# Shaping a minibinder for a protein-tyrosine-phosphatase

The target is a protein-tyrosine-phosphatase from Actinomycetota, possibly one domain of a larger protein.

Target sequence: MTAAADTRPVVCFLCTGNAARSVMARAMFADRAPGYRAVGAGTLVLEGHPMSQRTRRALARYGIVDAGHRSSQFGADHASADLVIAMEPGHVAWVRRHHPGAAARTSTLPYLVDHLPVEGLLADRVAALDLATVEVQAWEEVVDPASGDQEVFDACAADLDRMVDGLIARLP

The starting binder, a 64-residue minibinder: MKKIEKLKKELEELTKEYLDHNDQNSPEVEELKLERIKNMSEEKLKKFIAYFQEQVKIFKKQKK

A model of the two together, with the target as the first chain:
Amino acid sequence: MTAAADTRPVVCFLCTGNAARSVMARAMFADRAPGYRAVGAGTLVLEGHPMSQRTRRALARYGIVDAGHRSSQFGADHASADLVIAMEPGHVAWVRRHHPGAAARTSTLPYLVDHLPVEGLLADRVAALDLATVEVQAWEEVVDPASGDQEVFDACAADLDRMVDGLIARLP
Amino acid sequence: MKKIEKLKKELEELTKEYLDHNDQNSPEVEELKLERIKNMSEEKLKKFIAYFQEQVKIFKKQKK
């Protein structure tokens, strides 16, 4: 719960349904990076949806509980985030089409782990990546666990665990 | 017998199956999902149906 006058930079984690990948990434980030306000959203969301049980169990392996999560459709509030972190190229393409004002602040998690500059104000570091026009490559994907069994979700969580830590190492 | 009502019914069934599989369904969640579906355009219905058809297909292949 955020108090009034919260001035922390806002990071939005974005996937398709806001039920697995973006939920795990947001929760891990929020647990580890209290200097930021972390929100989550999806590109095609039946709003109010709890996270999947397998997502909840995967997060529990990291000691993280986020029982209040309810899925949210990416909209204007999310588009105003200081950084939008997508899980795959298709999510970036979706933002470019539907929320072009956010395109300059939208990238994929794998790309940011490798390329986000580590010095200066966050806005300047993000601007240096030219994200509205950079060609987004197929390798920039966190594989969707997609209603797979628990082992698939746990593997996704392990990938996100590494990538979220990698991202945080690049953020102040 | 309208096309849009058939699509709404199909999506209701797919989302119930999906949510039950993921141990996420409850009377409260079901009520919210039905309210969301009630006002969807035909285009949105088709996108959601395609998405949930694929999700249901995936978990049926993987056996539980």

The target's site consists mostly of loops, spanning Thr16 to Ala19, Leu44 to Ser52 and Ala146 to Asp149, with Gln53, Arg54 and Val152 in helices. All structures and binding effects here are computed estimates that only experiments could confirm. Each mutant is built on the running best, initially the starting binder, and compared with it.

## 1. Is binding impaired by M40L, F48M, F52Y and I58L?

Yes, it is predicted to be impaired. Position 40 lies in a binder loop and the others in helix 3. Neither the starting binder nor this mutant can be placed reliably on the target, so contacts offer no explanation. The starting binder remains the running best.

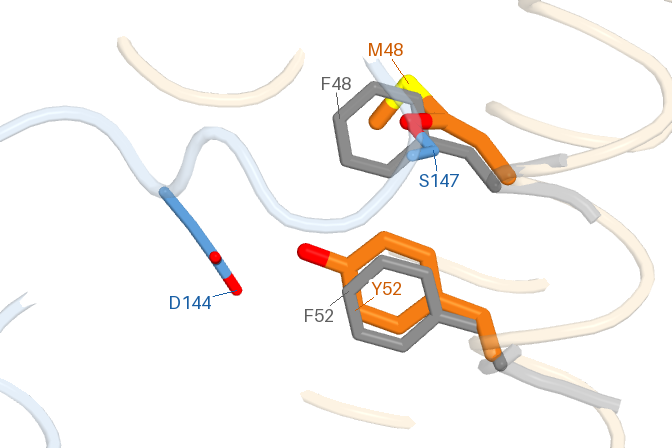
F48M and F52Y with target Asp144 and Ser147, the old binder overlaid on the new pose; in close-ups, old side chains are gray, new ones orange and target residues blue. In every panel, a dashed line is a polar contact in that particular model; the discussion ignores those that don't recur across predictions.

## 2. Does the K33D, R36E mutant outperform the running best at binding?

No, it is predicted to underperform. Both substitutions turn positive charges in helix 2 negative. The binding position remains uncertain, so the loss cannot be traced to any particular repulsion, and both are dropped.

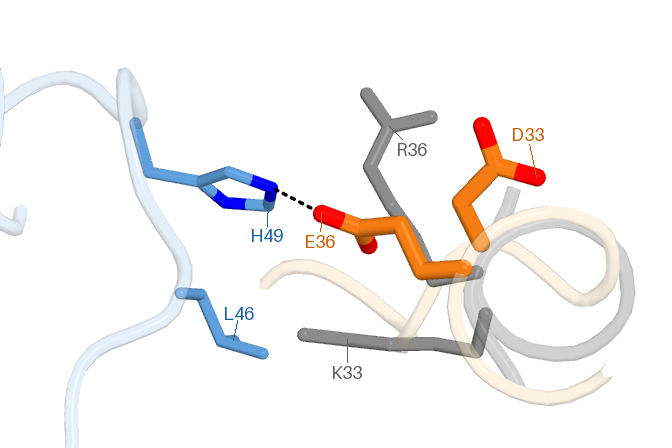
R36E and K33D with target Leu46 and His49, the old binder overlaid on the new pose.

## 3. What happens to binding when the binder carries Q55Y?

Predicted binding deteriorates. A bulky aromatic ring replaces a flexible amide in helix 3, with no dependable pose to show why that hurts. The binder keeps Gln55.

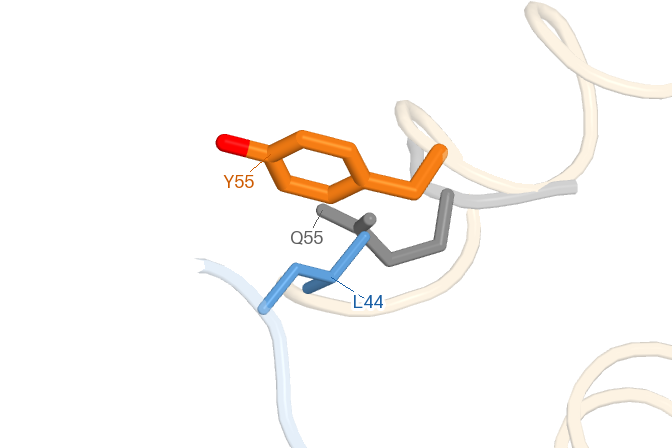
Q55Y with target Leu44, the old binder overlaid on the new pose.

## 4. How would Q24I and Q55N change engagement with the target?

They are expected to weaken it. Binder loop position 24 loses its hydrogen-bonding amide, while the amide at 55 gets a shorter reach. No trustworthy interface emerges, and neither substitution is kept.

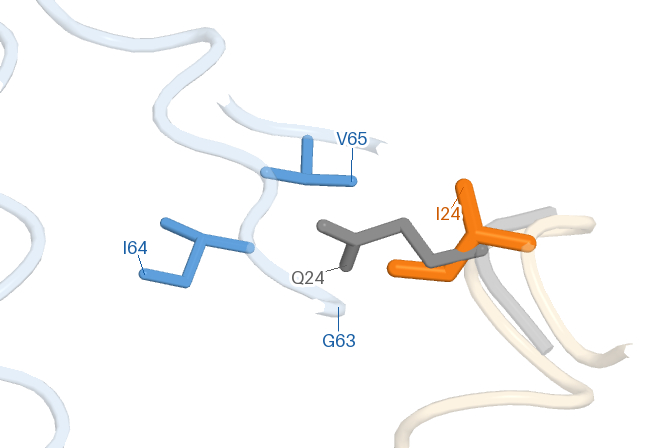
Q24I with target Gly63, Ile64 and Val65, the old binder overlaid on the new pose.

## 5. Do V29L, R36K, F48V and Q62H strengthen the binder's hold?

No, modelled binding gets weaker. Helix 2 gains a larger aliphatic residue and keeps its charge, while helix 3 loses a phenyl ring and gains an imidazole. With the pose still unresolved, the cause is unknown. All are discarded.

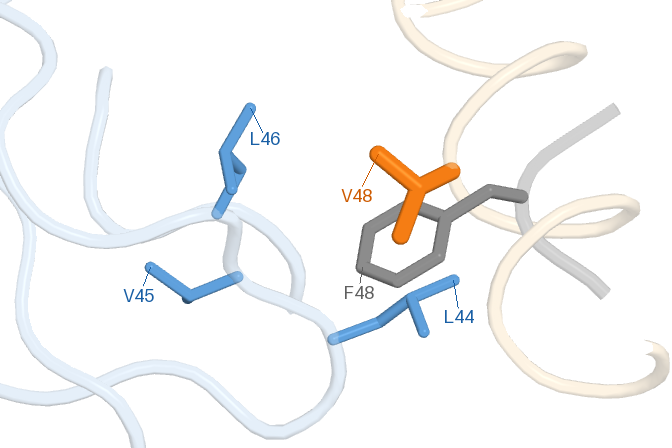
F48V with target Leu44, Val45 and Leu46.

## 6. Is binding impaired by Q62L?

Yes, the prediction is that it suffers. The substitution makes the end of helix 3 more hydrophobic but yields no reliable contacts to interpret. Gln62 stays in the binder.

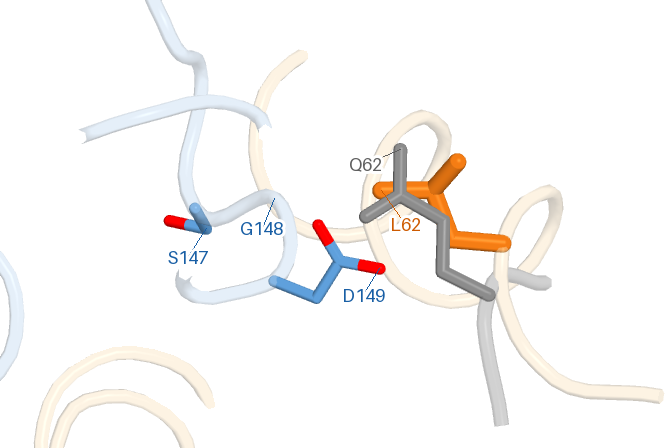
Q62L with target Ser147, Gly148 and Asp149.

## 7. Does the L32I mutant outperform the running best?

No, its computed binding is poorer. Isoleucine branches closer to the backbone and generally suits helices less well than leucine. That might matter in helix 2, though no secure pose supports the idea. The binder retains Leu32.

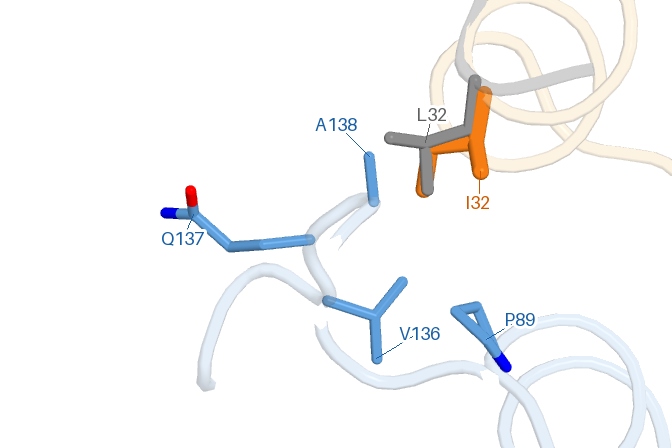
L32I with target Pro89, Val136, Gln137 and Ala138, the old binder overlaid on the new pose.

## 8. What happens to binding with D23L, V29L, F52E and Q55K?

It is predicted to deteriorate. These substitutions remove a charge from a binder loop, enlarge a helix 2 residue and add opposite charges to helix 3. Placement is again too uncertain to explain the result, and the starting binder stands.

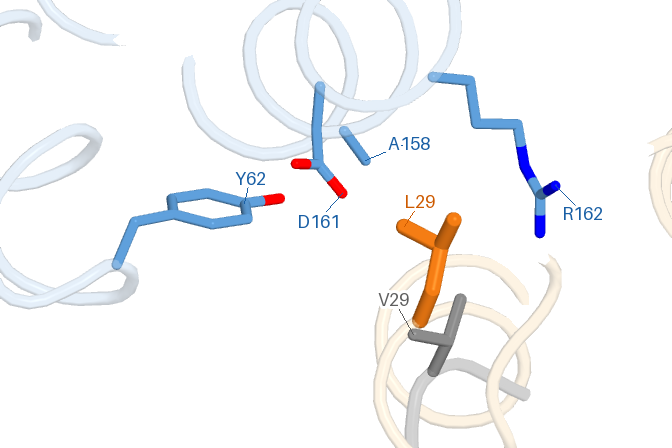
V29L with target Tyr62, Ala158, Asp161 and Arg162, the old binder overlaid on the new pose.

## 9. How would L19Y, V29T and F59A change engagement?

They strengthen predicted engagement, and a credible pose appears. The binder's Tyr19, in helix 1, rests against the target's His49. Thr29, in helix 2, meets target His49 and Pro50, while Ala59, in helix 3, only grazes target Ser147.

An aromatic ring and a small polar neighbor plausibly suit histidine, which is both aromatic and polar, but this mutant cannot apportion credit. All three substitutions enter the new running best.

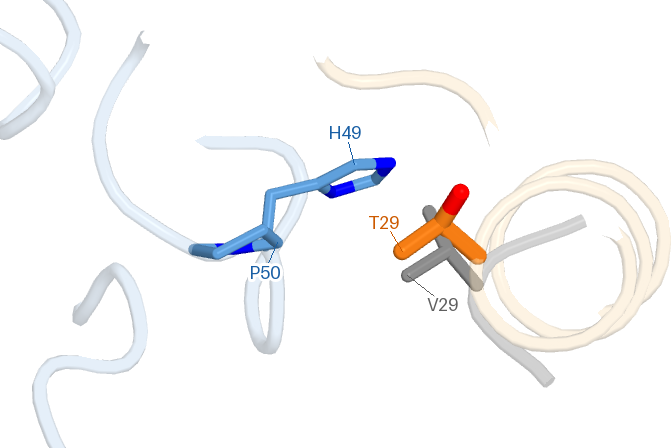
V29T with target His49 and Pro50.

## 10. Does R36Q strengthen the binder's hold?

Yes, predicted binding is far stronger. In helix 2, Arg36 lies against the target's Glu47 and hydrogen-bonds to its backbone. Gln36 preserves both interactions and also nestles against target Leu46. Elsewhere, binder Ile58 gains contact with target Ser147, while binder His21 loses its backbone hydrogen bond to Arg54 and its packing with Ser147.

Arginine shows no salt bridge to the glutamate, so its charge may contribute little. A shorter, neutral amide seems to fit better beside the leucine. R36Q is carried forward.

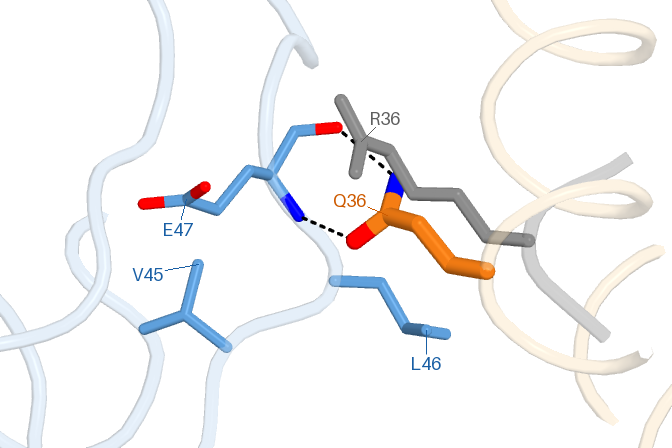
R36Q with target Val45, Leu46 and Glu47.

## 11. Is binding impaired by K33D and F48L?

Yes, severely, according to the prediction. Binder Phe48 covers the target's Leu44, Val45 and Leu46, whereas Leu48 misses Val45. Lys33 brushes target Leu46 and His49, and Asp33 only His49. The pose shifts, and despite new hydrogen bonds elsewhere, binder Asn22 and Gln24 lose contacts along target Pro50 to Ser52.

The hydrophobic patch may need phenylalanine's broad ring, though the charge reversal could also be responsible. Both substitutions are dropped.

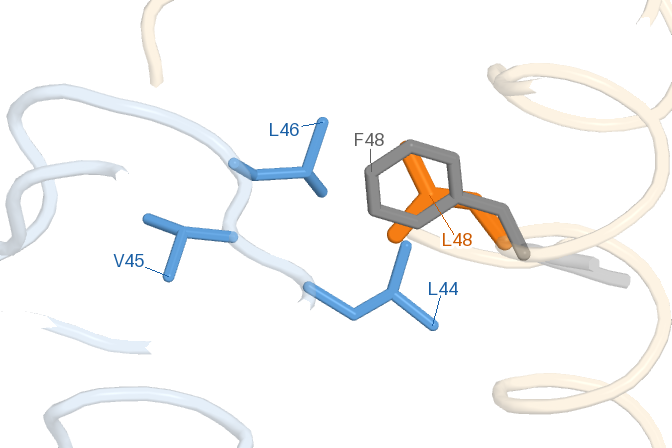
F48L with target Leu44, Val45 and Leu46.

## 12. Does the T29V mutant outperform the running best?

No, it falls short in predicted binding. Binder Thr29 sits against the target's His49, but Val29 leans on Pro50 instead. Binder Gln36 loses its packing with target Leu46 and Glu47, and gains elsewhere, including a salt bridge from binder Asp23 to target Arg57, do not compensate.

The two side chains are similar in size, suggesting that threonine's hydroxyl helps seat helix 2 beside the histidine. Thr29 stays.

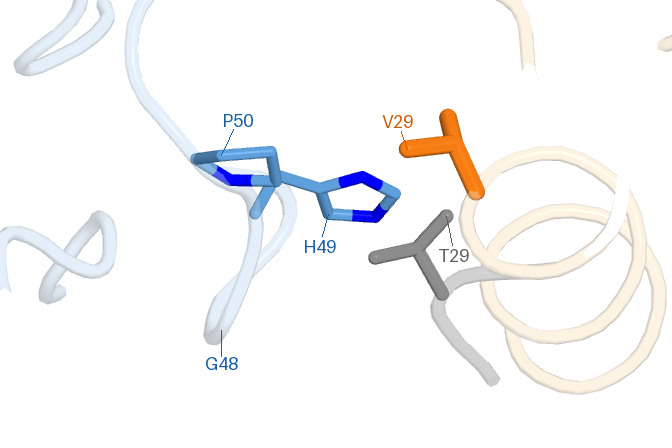
T29V with target Gly48, His49 and Pro50.

## 13. What happens to binding with N22H and A59F?

Predicted binding stays about level. In helix 1, Asn22 touches the target's Ser52 and makes a backbone-to-backbone hydrogen bond with Gln53. His22 keeps Ser52 but trades that bond for packing and a hydrogen bond with target Ser147. Binder Phe59 also meets Ser147 more fully than alanine does.

Gains and losses may cancel, so added contact need not mean improvement. The running best is unchanged.

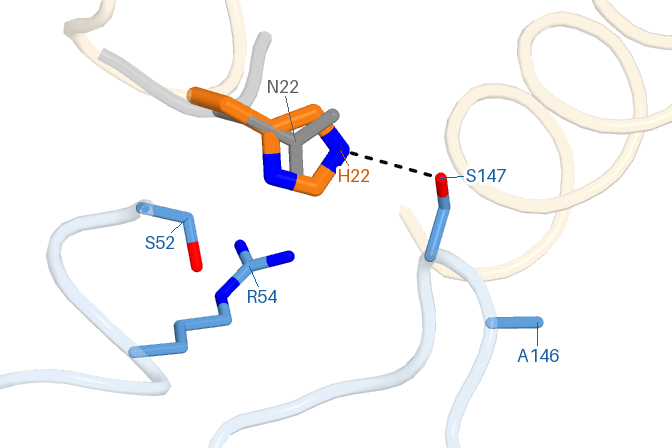
N22H with target Ser52, Arg54, Ala146 and Ser147.

## 14. How would H21W, D23G, Q24K and T29V change engagement?

They are expected to weaken it greatly. Binder His21 skims the target's Arg54 and Ser147, while Trp21 makes a backbone hydrogen bond to Arg54. Gly23, like the aspartate, hardly reaches target Gln53. Lys24 preserves glutamine's hydrogen bond to the target's Pro50 backbone and its contact with Met51 and Ser52. Val29 again trades target His49 for Pro50.

T29V is unfavorable alone, but these contacts do not explain so large a loss. The whole set is discarded.

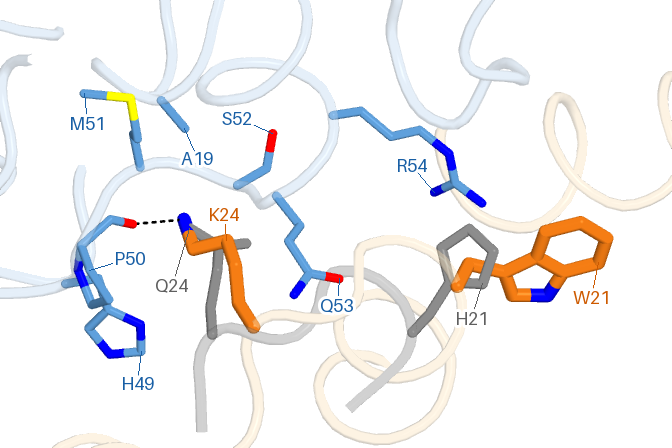
Q24K and H21W with target Ala19, His49, Pro50, Met51, Ser52, Gln53 and Arg54.

## 15. Does Y19S strengthen the binder's hold?

No, computed binding gets much weaker. Binder Tyr19 lies against the target's His49, whereas Ser19 makes no lasting contact. Binder Asn22 gains a hydrogen bond to target Ser147 but slips off Ser52, and binder Gln24 leaves target Met51.

Serine also has a hydroxyl, so tyrosine's ring and reach are probably what count. Tyr19 is retained.

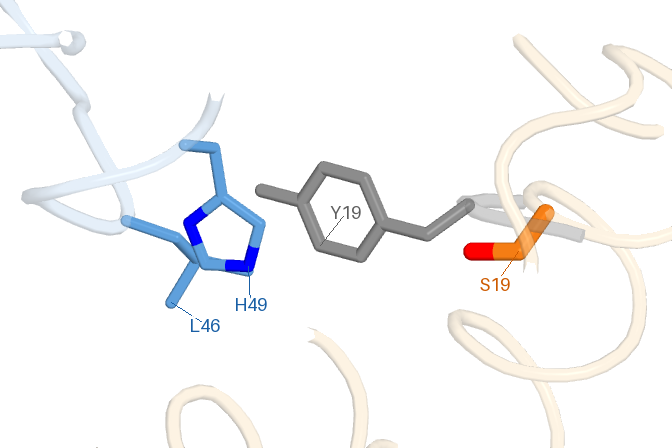
Y19S with target Leu46 and His49.

## 16. Is binding impaired by H21W and Q62Y?

Not at all; it is predicted to be enhanced. Where binder His21 only skims the target, Trp21 presses against Arg54 and Ser147, bonding through its own backbone to Arg54 and also hydrogen-bonding to the Ser147 backbone. In helix 3, Tyr62 extends glutamine's contact with target Gly148 to Asp149 and Val152.

Large rings with polar groups plausibly suit this partly polar surface, though neither substitution is tested alone. Both join the running best.

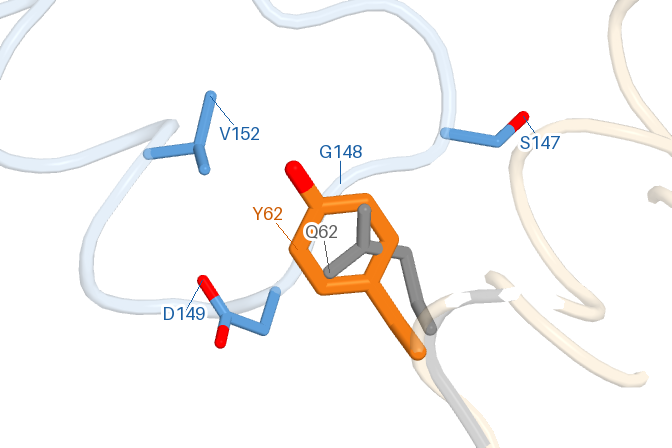
Q62Y with target Ser147, Gly148, Asp149 and Val152.

## 17. Does the N22Q, Q36D, Q55N mutant outperform the running best?

No, it is predicted to underperform badly, and it has no dependable pose. In the running best, Asn22 engages the target's Ser52 and Gln53, Gln36 holds target Leu46 and Glu47, and Gln55 touches target Ala146 and hydrogen-bonds with Ser147.

Shortening the side chains at 36 and 55 may put their partners out of reach, and Asp36 could repel target Glu47. The individual effects cannot be separated, and none of the substitutions is kept.

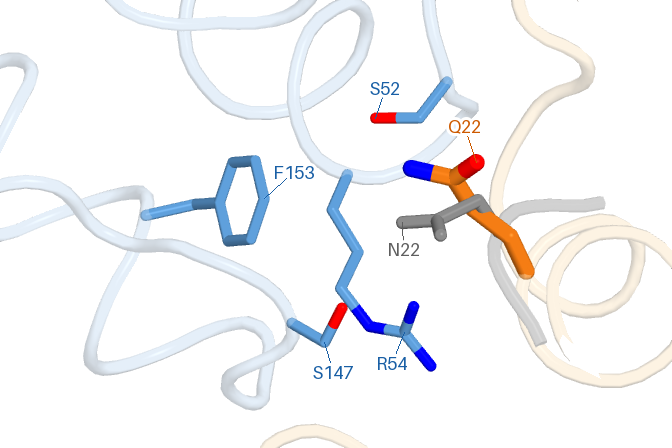
N22Q with target Ser52, Arg54, Ser147 and Phe153, the mutant overlaid on the earlier design's pose.

## 18. What happens to binding with Y18V, D23G, K33R and K47Q?

Predicted binding improves. Binder Lys33 only brushes the target's Leu46 and His49, but Arg33 settles against both and hydrogen-bonds to His49. In helix 3, Gln47 firms up lysine's faint contact with target Leu44. Val18, in helix 1, still grazes target Ser147 but loses tyrosine's light touch on Ala19, and Gly23 loosens contact with target Gln53.

Elsewhere, binder Met40 reaches target Leu46 and Trp21 gains a backbone hydrogen bond to target Gln53. Binder Asn22 leaves Ser52, and Gln55 loses Ala146 and its own backbone's bond to Ser147. Arginine's reach and hydrogen-bond donors may help, but the gain belongs to the set, which is carried forward.

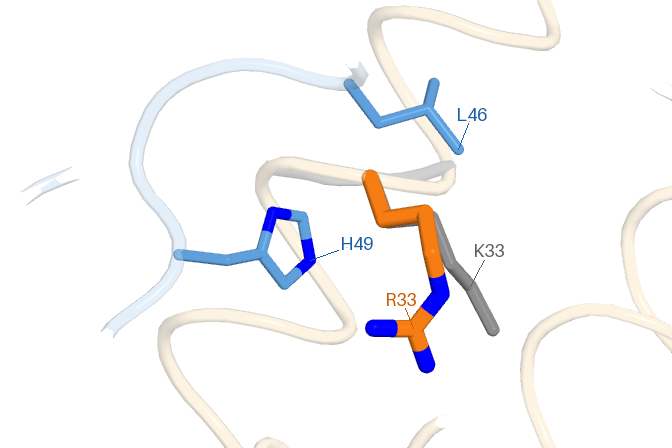
K33R with target Leu46 and His49.

## What does this target want from a binder?

Mutant 18 is the overall best, with a confidently modelled interface and far better predicted binding than the starting binder. It carries Y18V, L19Y, H21W, D23G, V29T, K33R, R36Q, K47Q, F59A and Q62Y.

Final sequence: MKKIEKLKKELEELTKEVYDWNGQNSPETEELRLEQIKNMSEEKLKQFIAYFQEQVKIAKKYKK

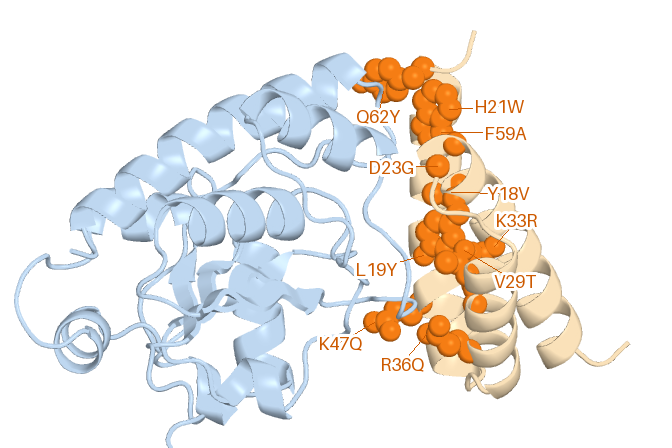
The final complex, with the target pale blue, the binder pale orange and side chains that differ from the start as orange spheres.

The predictions favor surrounding the target's His49 with an aromatic Tyr19, a small polar Thr29 and a long, hydrogen-bonding Arg33. They favor neutral Gln36 beside target Leu46 and the Glu47 backbone. Single substitutions support the choices at 19, 29 and 36; the rest depend on grouped changes and modelled contacts.

The target's hydrophobic Leu44 to Leu46 stretch is covered mainly by binder Phe48, Tyr51, Phe52 and Met40, helped by Gln47. The binder's amide-bearing Asn22 and Gln24 follow target Pro50 to Gln53. Around target Ser147, the predictions favor a hydrogen-bonding Gln55 and a hydrophobic Ile58, flanked by large rings: Trp21 toward target Arg54 and Tyr62 toward Val152.

They argue against serine at binder position 19 and against valine at 29 or arginine at 36. More tentatively, they discourage acidic residues at 33 and 36, smaller side chains at 48, and replacing Gln24 or Gln55.